Client: The target is a PAS domain-containing protein from Alphaproteobacteria: MLTIEGGLTVLKDMEVLAAPLPALLSYWESKRAGRLMPAPSDINPVEIPRLLPFLTIADVTYDPLDFRYRLVGTRIVEMTGVDRTGRSLREGHEGERLEERLAGLRDMLRSPAPIAFSGRFDWLGRDYRRFECIQLPLSSDGERISRLVAAYAFP
The starting minibinder is: PSEEEERIMKLRALLGFLKDIRKDGTTFFNFFIDPKKGDEKEQKELREMHAKFLEVVNKNIEEVKRELQ

Predicted complex (target, then binder):
């Protein structure tokens, strides 16, 4: 359950991110080419094969707001025990939990810029593991975030 | 563990990682390759990129398998 809600610490110094996070950031920056954000089509897995097991890719849709995973890399599934590829935020939550998750998503979407953070997750109720994540926005229209690409490290 | 045992363990880990890359790349290409989309040129290019991706990763997988024998 690697979400960007609750128990997260924003990381101020992106130069000290654990591998493979700096590689994804550098790749995203090279594709941005002076724009606010790269387009979804700028991200090509052929160019970053070694990152794939550590990546998530999610589509963001609006009216209503939702977040849907398109890829959860196999190393992330291995570490967390959950494969949410193809699942949306609205399909797994309701009531107050859904509203809480949507509020977190809105906060995340407020800034069209890279965000790095760390947190912990519990695997099998007996293992607290740290993760670091960098989340990178993409936009189909150059204004609103339409896709989120993230990489996870488990130091 | 002996040096040879450690080498074998590293090769097996590399093999697993390459298989993970193959699976995740295929998931990505399957998401974007959609026979219902109207842009046949773009879809052809995606299929060609997927094939090139598989060619490279499978070559590396076979190389590691040979070193494990």
């Amino acid at each position: 359950m690697l979400t960007i809600e609750g128990g997260l610490t924003v990381l101020k110094d992106m130069e000290v991110l654990a591998a493979p996070l700096p590689a994804l950031l550098s790749y995203w920056e090279s594709k941005r080419a002076g724009r606010l954000m790269p387009a979804p089509s700028d991200i090509n897995p052929v160019e970053i094969p070694r990152l794939l097991p550590f990546l998530t890719i999610a589509d963001v849709t609006y009216d209503p707001l939702d977040f849907r995973y398109r890829l959860v890399g196999t190393r992330i599934v291995e570490m967390t025990g959950v494969d949410r590829t193809g699942r949306s935020l609205r399909e797994g939550h309701e009531g107050e939990r859904l509203e809480e998750r949507l509020a977190g998503l809105r906060d995340m979407l407020r800034s069209p810029a890279p965000i790095a953070f760390s947190g912990r997750f519990d695997w099998l109720g007996r293992d607290y593991r740290r993760f670091e994540c960098i989340q990178l926005p993409l936009s189909s229209d150059g204004e609103r975030i339409s896709r989120l690409v993230a990489a996870y490290a488990f130091p | 563990p002996s040096e040879e045992e450690e080498r074998i363990m590293k090769l097996r880990a590399l093999l697993g990682f390459l298989k993970d890359i193959r699976k995740d790349g295929t998931t990505f290409f399957n998401f974007f390759i959609d026979p219902k989309k109207g842009d046949e040129k773009e879809q052809k290019e995606l299929r060609e990129m997927h094939a090139k991706f598989l060619e490279v990763v499978n070559k590396n997988i076979e190389e590691v398998k040979r070193e494990l024998q």

Consultant: All structures and binding outcomes here come from computed models of the complex, not from measurements.

Client: Binder Ile21, in the first helix, rests against target Pro49 and Pro53. Would Ile21Tyr outcompete the starting design?

Consultant: No, it is predicted to lose. No reliable binding position emerges, perhaps because tyrosine is too bulky beside those prolines.

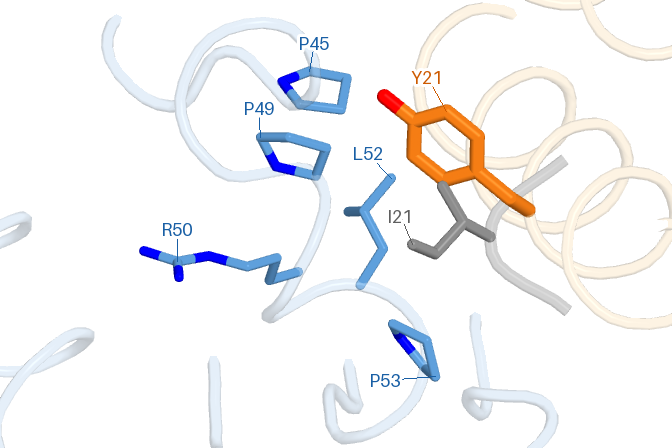
Ile21Tyr near target Pro49 and Pro53, with the old side chain gray, the new one orange and target residues blue. Dashes in these pictures mark polar contacts in a single prediction; the discussion ignores those that don't recur across predictions.

Client: Binder Phe28 touches target Pro45 and Ile57, and binder Phe32 touches target Arg147. Does Phe28Arg+Phe32Leu lose or gain affinity?

Consultant: It loses predicted affinity, and its placement is uncertain. Putting a charge against a nonpolar patch is a likely cause, though either replacement could contribute.

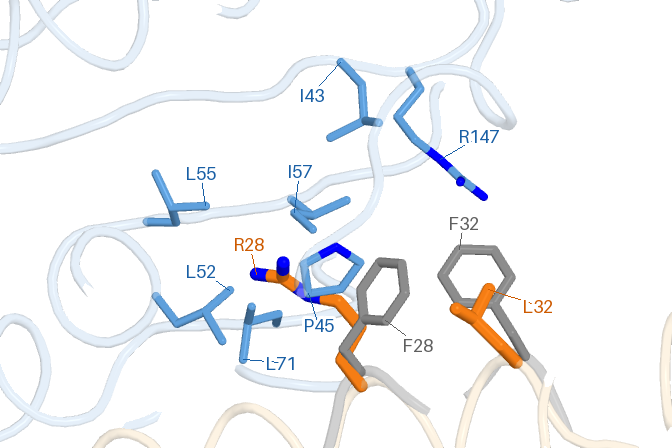
Phe28Arg+Phe32Leu laid onto the earlier pose, near target Pro45, Ile57 and Arg147.

Client: Binder Asp20 touches target Pro53 and Thr74, forms a salt bridge with target Arg75 and lies near the like-charged target Glu78. What is expected of Asp20Phe?

Consultant: Likely impaired binding, with no dependable model of the complex. Losing the salt bridge may outweigh any relief from charge repulsion.

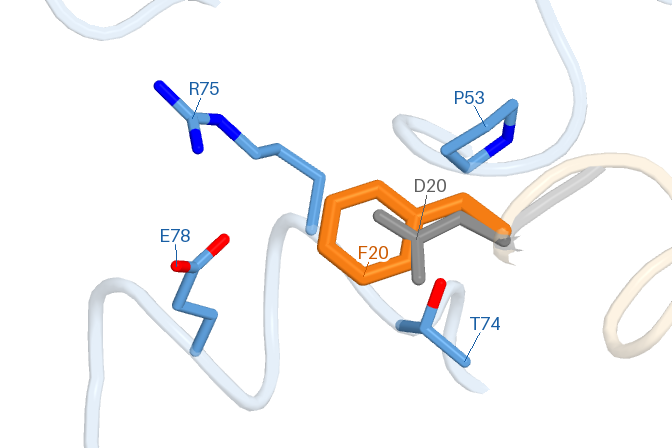
Asp20Phe beside target Pro53, Thr74, Arg75 and Glu78.

Client: Back at binder Ile21, against the two target prolines, where does Ile21Thr stand?

Consultant: Behind the start in the predictions, with its position unresolved. Since both a smaller, polar residue and a large aromatic fare worse, this spot seems to suit a medium-sized hydrophobic side chain.

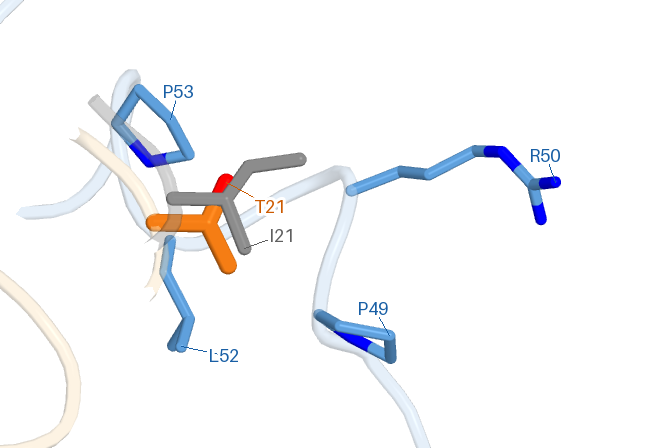
Ile21Thr beside target Pro49 and Pro53.

Client: Binder Phe17 lies against target Arg50, Pro53 and Phe54. Would Phe17Asp outcompete the start?

Consultant: No, it is expected to lose, and it finds no convincing placement. Aspartate could in principle pair with arginine, but probably cannot replace the ring's broad nonpolar surface.

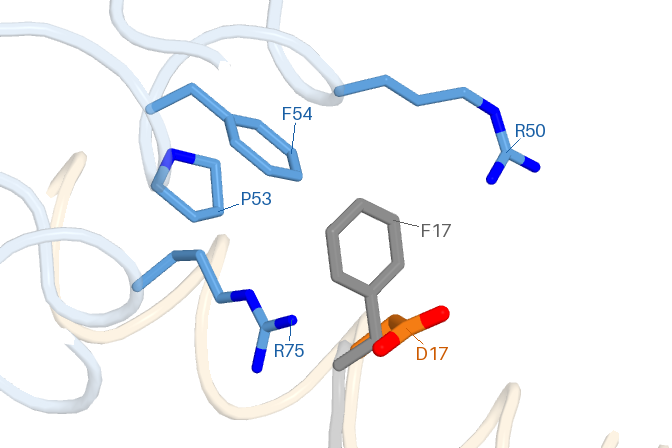
Phe17Asp near target Arg50, Pro53 and Phe54.

Client: Binder Pro35 has no steady contact, while binder Phe53, in the second helix, touches target Val46 and Leu52. Does Pro35Asp+Phe53Val lose or gain affinity?

Consultant: It gains a great deal of predicted affinity and becomes the working design. The binder shifts: its Asp35 forms a salt bridge with target Arg147, its Val53 meets target Pro49, and its Phe28 reaches target Leu52. Both the charge pair and the reseating may help, but their shares cannot be separated.

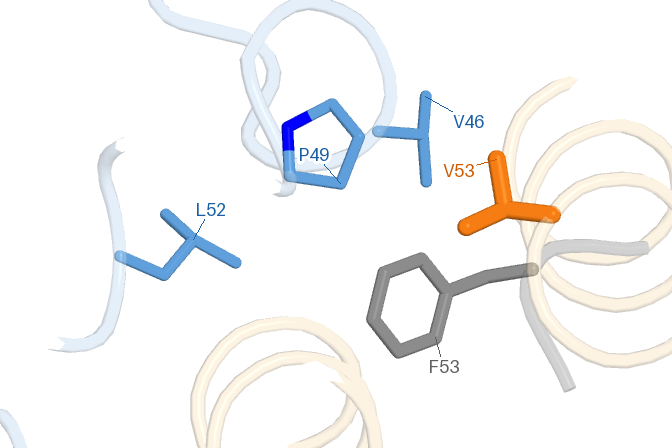
Phe53Val near target Val46, Pro49 and Leu52.

Client: Binder Gly16 has no steady partner, and binder Phe31 now touches target Arg70, Leu71 and Arg147. What is the expected outcome of Gly16Lys+Phe31Ile?

Consultant: Likely improved binding, so both replacements carry forward. Binder Lys16 pairs with target Glu78, and binder Ile31 meets target Ile57 and Arg70. Binder Asp24 and Thr27 also regain contact with target Leu71, suggesting that the helix settles more snugly.

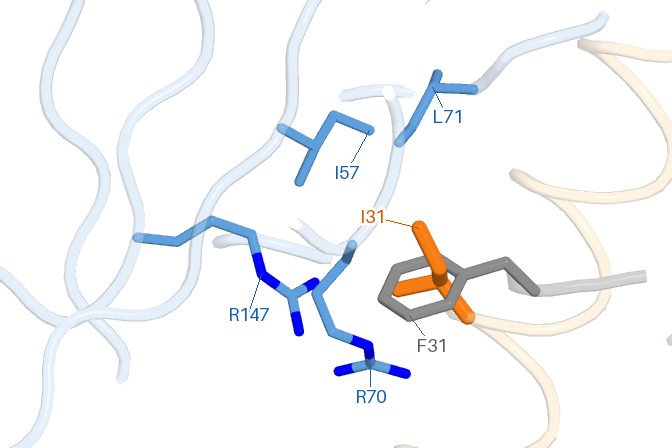
Phe31Ile among target Ile57, Arg70, Leu71 and Arg147.

Client: Binder Phe32 now sits against target Ser41, Asn44 and Pro45. Where does Phe32Met stand relative to the working design?

Consultant: Ahead, as modelled, and this mutant becomes the working design. Methionine keeps only the contact with target Pro45. The contacts alone don't explain the gain, though a flexible chain may fit more easily than a ring.

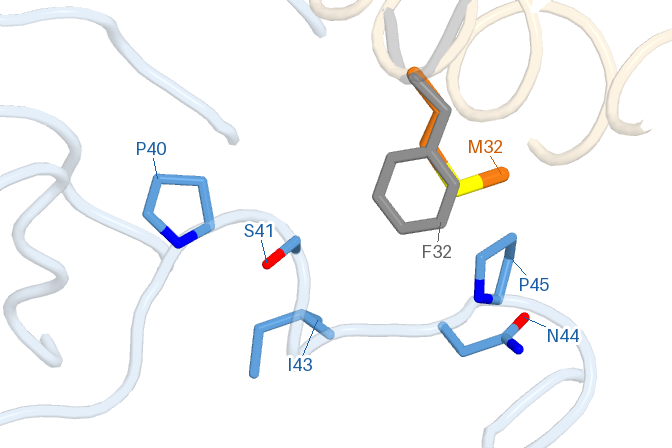
Phe32Met near target Ser41, Asn44 and Pro45.

Client: Binder Lys16 pairs with target Glu78, and binder Phe28 nestles among target Ile43, Pro45, Leu52 and Ile57. Would Lys16Tyr+Phe28Lys outcompete the working design?

Consultant: No, it is predicted to lose heavily, with no trustworthy placement. As with arginine earlier, burying a charge in that hydrophobic pocket is probably costly, although the tyrosine may share the blame.

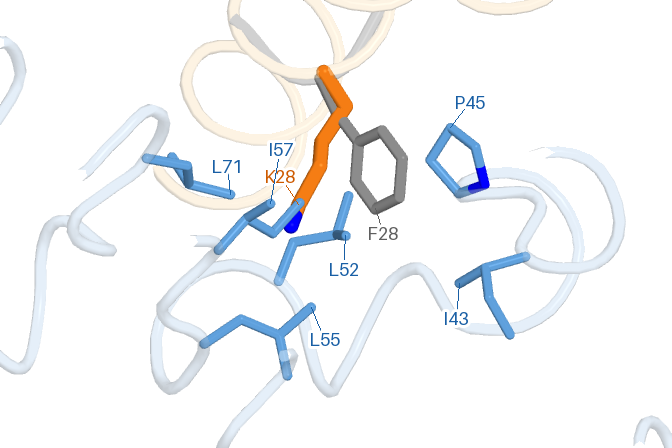
Phe28Lys laid onto the earlier pose, among target Ile43, Pro45, Leu52 and Ile57.

Client: Binder Phe17 now touches target Arg50 and Pro53, while binder Phe28 fills that pocket. Does Phe17Val+Phe28Tyr lose or gain affinity?

Consultant: Neither, by prediction, so the working design stays. Valine only grazes target Arg50, and tyrosine keeps target Pro45, Leu52 and Ile57. The pocket apparently accepts another aromatic, and binder position 17 may need nonpolar character more than a ring.

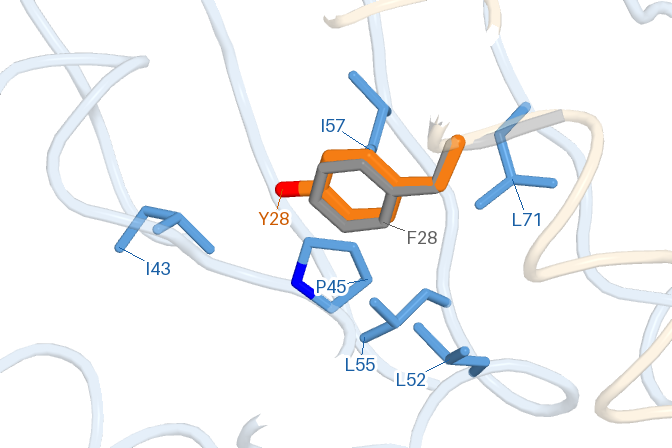
Phe28Tyr among target Pro45, Leu52 and Ile57.

Client: Binder Asp24 touches target Leu52, Leu71 and Gly73, and hydrogen-bonds to the backbone and side chain of target Thr74. With binder Phe17 still on target Arg50 and Pro53, what is expected of Phe17Trp+Asp24Phe?

Consultant: Binding is likely to be severely impaired. Tryptophan keeps only target Arg50, and the new phenylalanine meets target Leu71, Gly73 and Thr74 without hydrogen bonds. Binder Ile21 also leaves both target prolines, so the added bulk may pry the helix away.

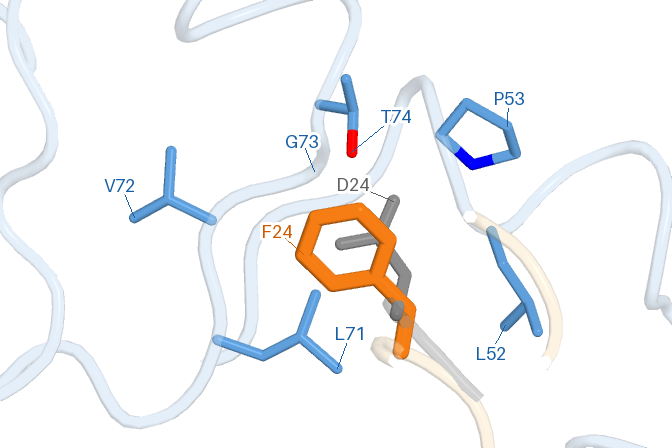
Asp24Phe near target Leu71, Gly73 and Thr74.

Client: With binder Asp24 bonded to target Thr74 and binder Phe28 in the pocket, where does Asp24Tyr+Phe28Tyr stand?

Consultant: Far behind, as computed. Binder Tyr28 stays in the pocket, but binder Tyr24 lacks the hydrogen bonds, and binder Asp20 and Ile21 lose target Pro53. Since Phe28Tyr is tolerated in another pairing, Asp24Tyr is the likelier cause.

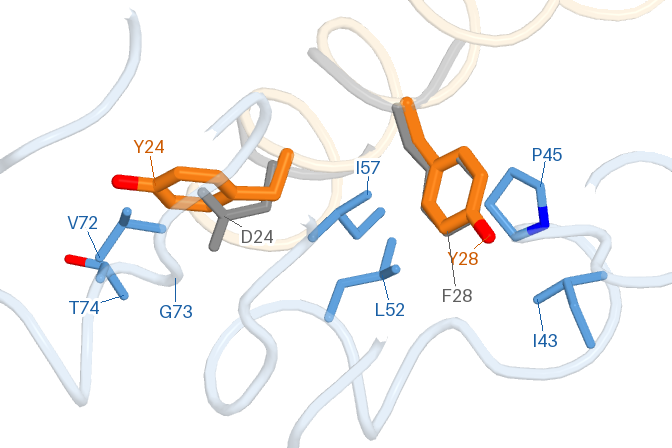
Asp24Tyr+Phe28Tyr near target Pro45, Ile57, Gly73 and Thr74.

Client: Binder Asp20 touches target Pro53 and Thr74 near target Glu78, and binder Val53 now just brushes target Val46. Would Asp20Phe+Val53Ile outcompete the working design?

Consultant: Plausibly not; they are modelled as evenly matched, and neither replacement is kept. The ring lies against target Pro53, Thr74, Arg75 and Glu78, and isoleucine against target Val46. Unlike in the starting design, the aspartate has no salt bridge to lose, which may explain why Asp20Phe is tolerated here. The isoleucine could also compensate.

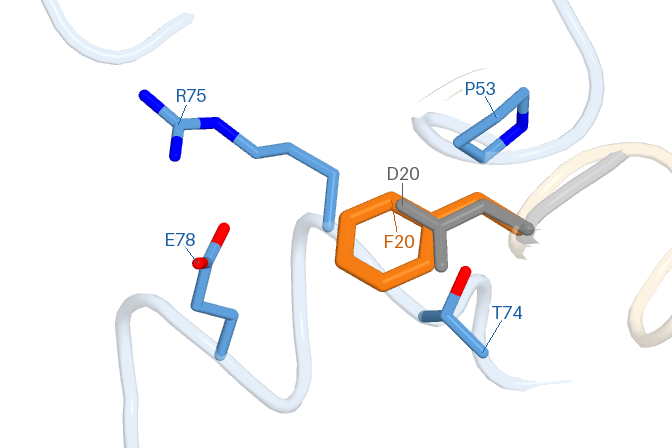
Asp20Phe among target Pro53, Thr74, Arg75 and Glu78.

Client: Binder Phe28 occupies the pocket, and binder Met32 touches target Pro45. Does Phe28Leu+Met32Leu lose or gain affinity?

Consultant: Neither gain nor loss is predicted, so the working design stands. Both leucines touch target Pro45, and binder Leu28 keeps target Ile57 while losing target Ile43 and Leu52. A new contact between binder Met49 and target Val46 may offset the emptier pocket.

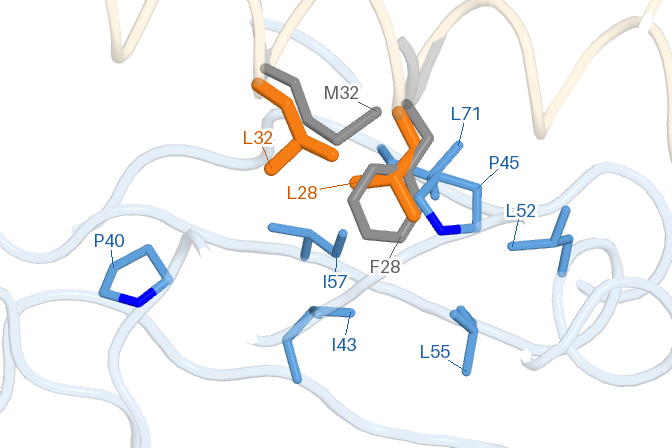
Phe28Leu+Met32Leu near target Ile43, Pro45, Leu52 and Ile57.

Client: Binder Lys16 forms a salt bridge with target Glu78. What is the expected outcome of Lys16Ala?

Consultant: Likely comparable binding, and lysine stays. Alanine makes no lasting contact, while binder Phe17 regains target Phe54. The bridge seems to add little, hinting that Phe31Ile matters more in Gly16Lys+Phe31Ile.

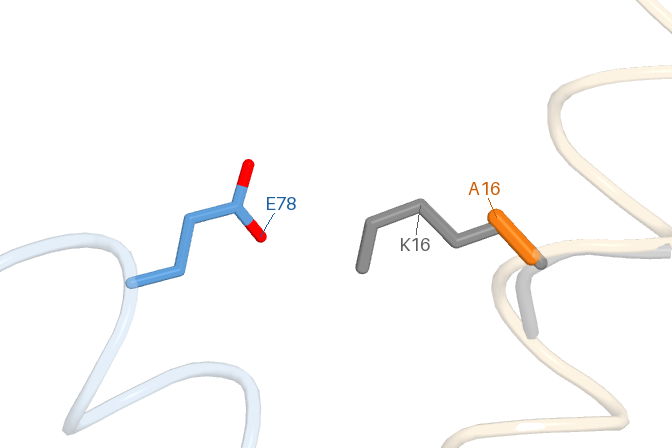
Lys16Ala near target Glu78.

Client: Binder Thr27 leans on target Leu71, next to binder Phe28 in the pocket. Where does Thr27Ile+Phe28Leu stand?

Consultant: Behind the working design in predicted binding. Isoleucine keeps target Leu71, and leucine again reaches only target Pro45 and Ile57. The reduced filling may go uncompensated here, or isoleucine may itself fit poorly.

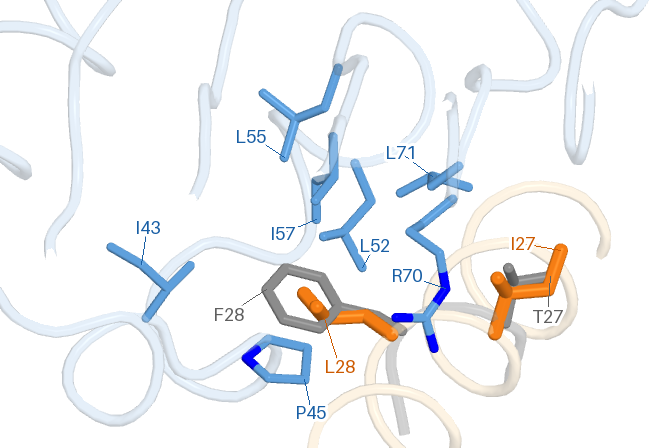
Thr27Ile+Phe28Leu near target Pro45, Ile57 and Leu71.

Client: Given binder Asp24's hydrogen bonds to target Thr74 and binder Phe28's pocket contacts, would Asp24Asn+Phe28Leu outcompete the working design?

Consultant: No, this mutant is expected to lose. Asparagine preserves the hydrogen bonds but loses target Leu71, and leucine touches only target Pro45. Binder Ile21 and Ile31 also lose target Pro53 and Ile57, respectively. Looser packing may be responsible, though the missing charge could matter too.

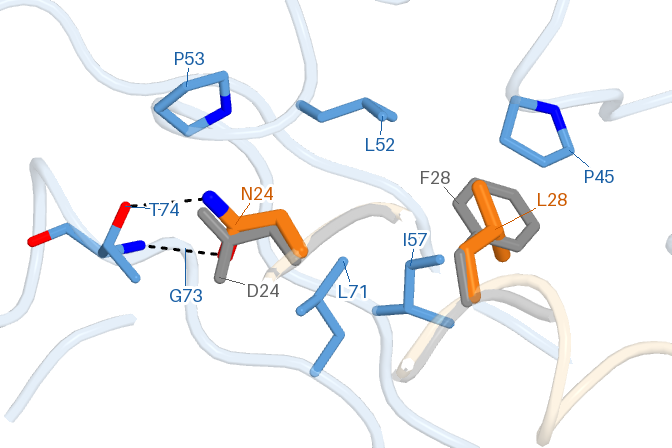
Asp24Asn+Phe28Leu near target Pro45, Leu52, Leu71 and Thr74.

Client: Binder Asp34 forms a salt bridge with target Arg70. Does Asp34Asn lose or gain affinity?

Consultant: Neither, in the predictions, and aspartate stays. Asparagine has no steady partner, so the bridge appears dispensable, perhaps because water competes for both charges.

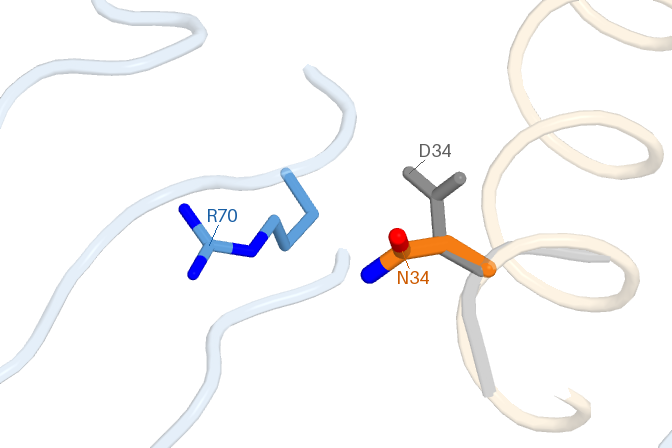
Asp34Asn near target Arg70.

Client: Which design ranks best overall?

Consultant: The one carrying Gly16Lys+Phe31Ile+Phe32Met+Pro35Asp+Phe53Val, which has a confidently modelled interface and is predicted to bind far better than the start: PSEEEERIMKLRALLKFLKDIRKDGTTFFNIMIDDKKGDEKEQKELREMHAKVLEVVNKNIEEVKRELQ

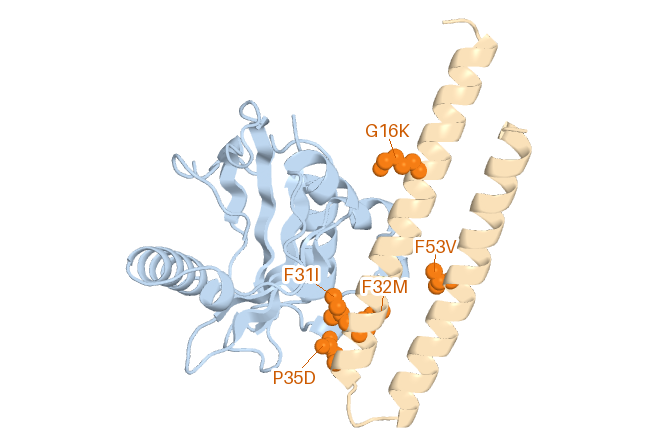
The final complex, with the target pale blue, the binder pale orange and side chains that differ from the start as orange spheres.

Client: What does this target want from a binder?

Consultant: The predictions favor a helix with a hydrophobic face around one polar anchor. That anchor is binder Asp24, small enough to sit close and hydrogen-bond to target Thr74. Around it, they favor isoleucine at binder position 21 against target Pro49 and Pro53, and an aromatic at binder position 28 among target Ile43, Pro45, Leu52 and Ile57. Leucine in that pocket holds level in only one pairing.

Elsewhere on the binder, they favor a nonpolar residue at 17 and methionine over phenylalanine at 32. Ile31, and Asp35 together with Val53, belong to favorable combinations, while the salt bridges from binder positions 16 and 34 look optional. The predictions argue against aspartate at binder position 17, tyrosine or threonine at 21 and, judging from paired replacements, aromatics at 24 or positive charges at 28.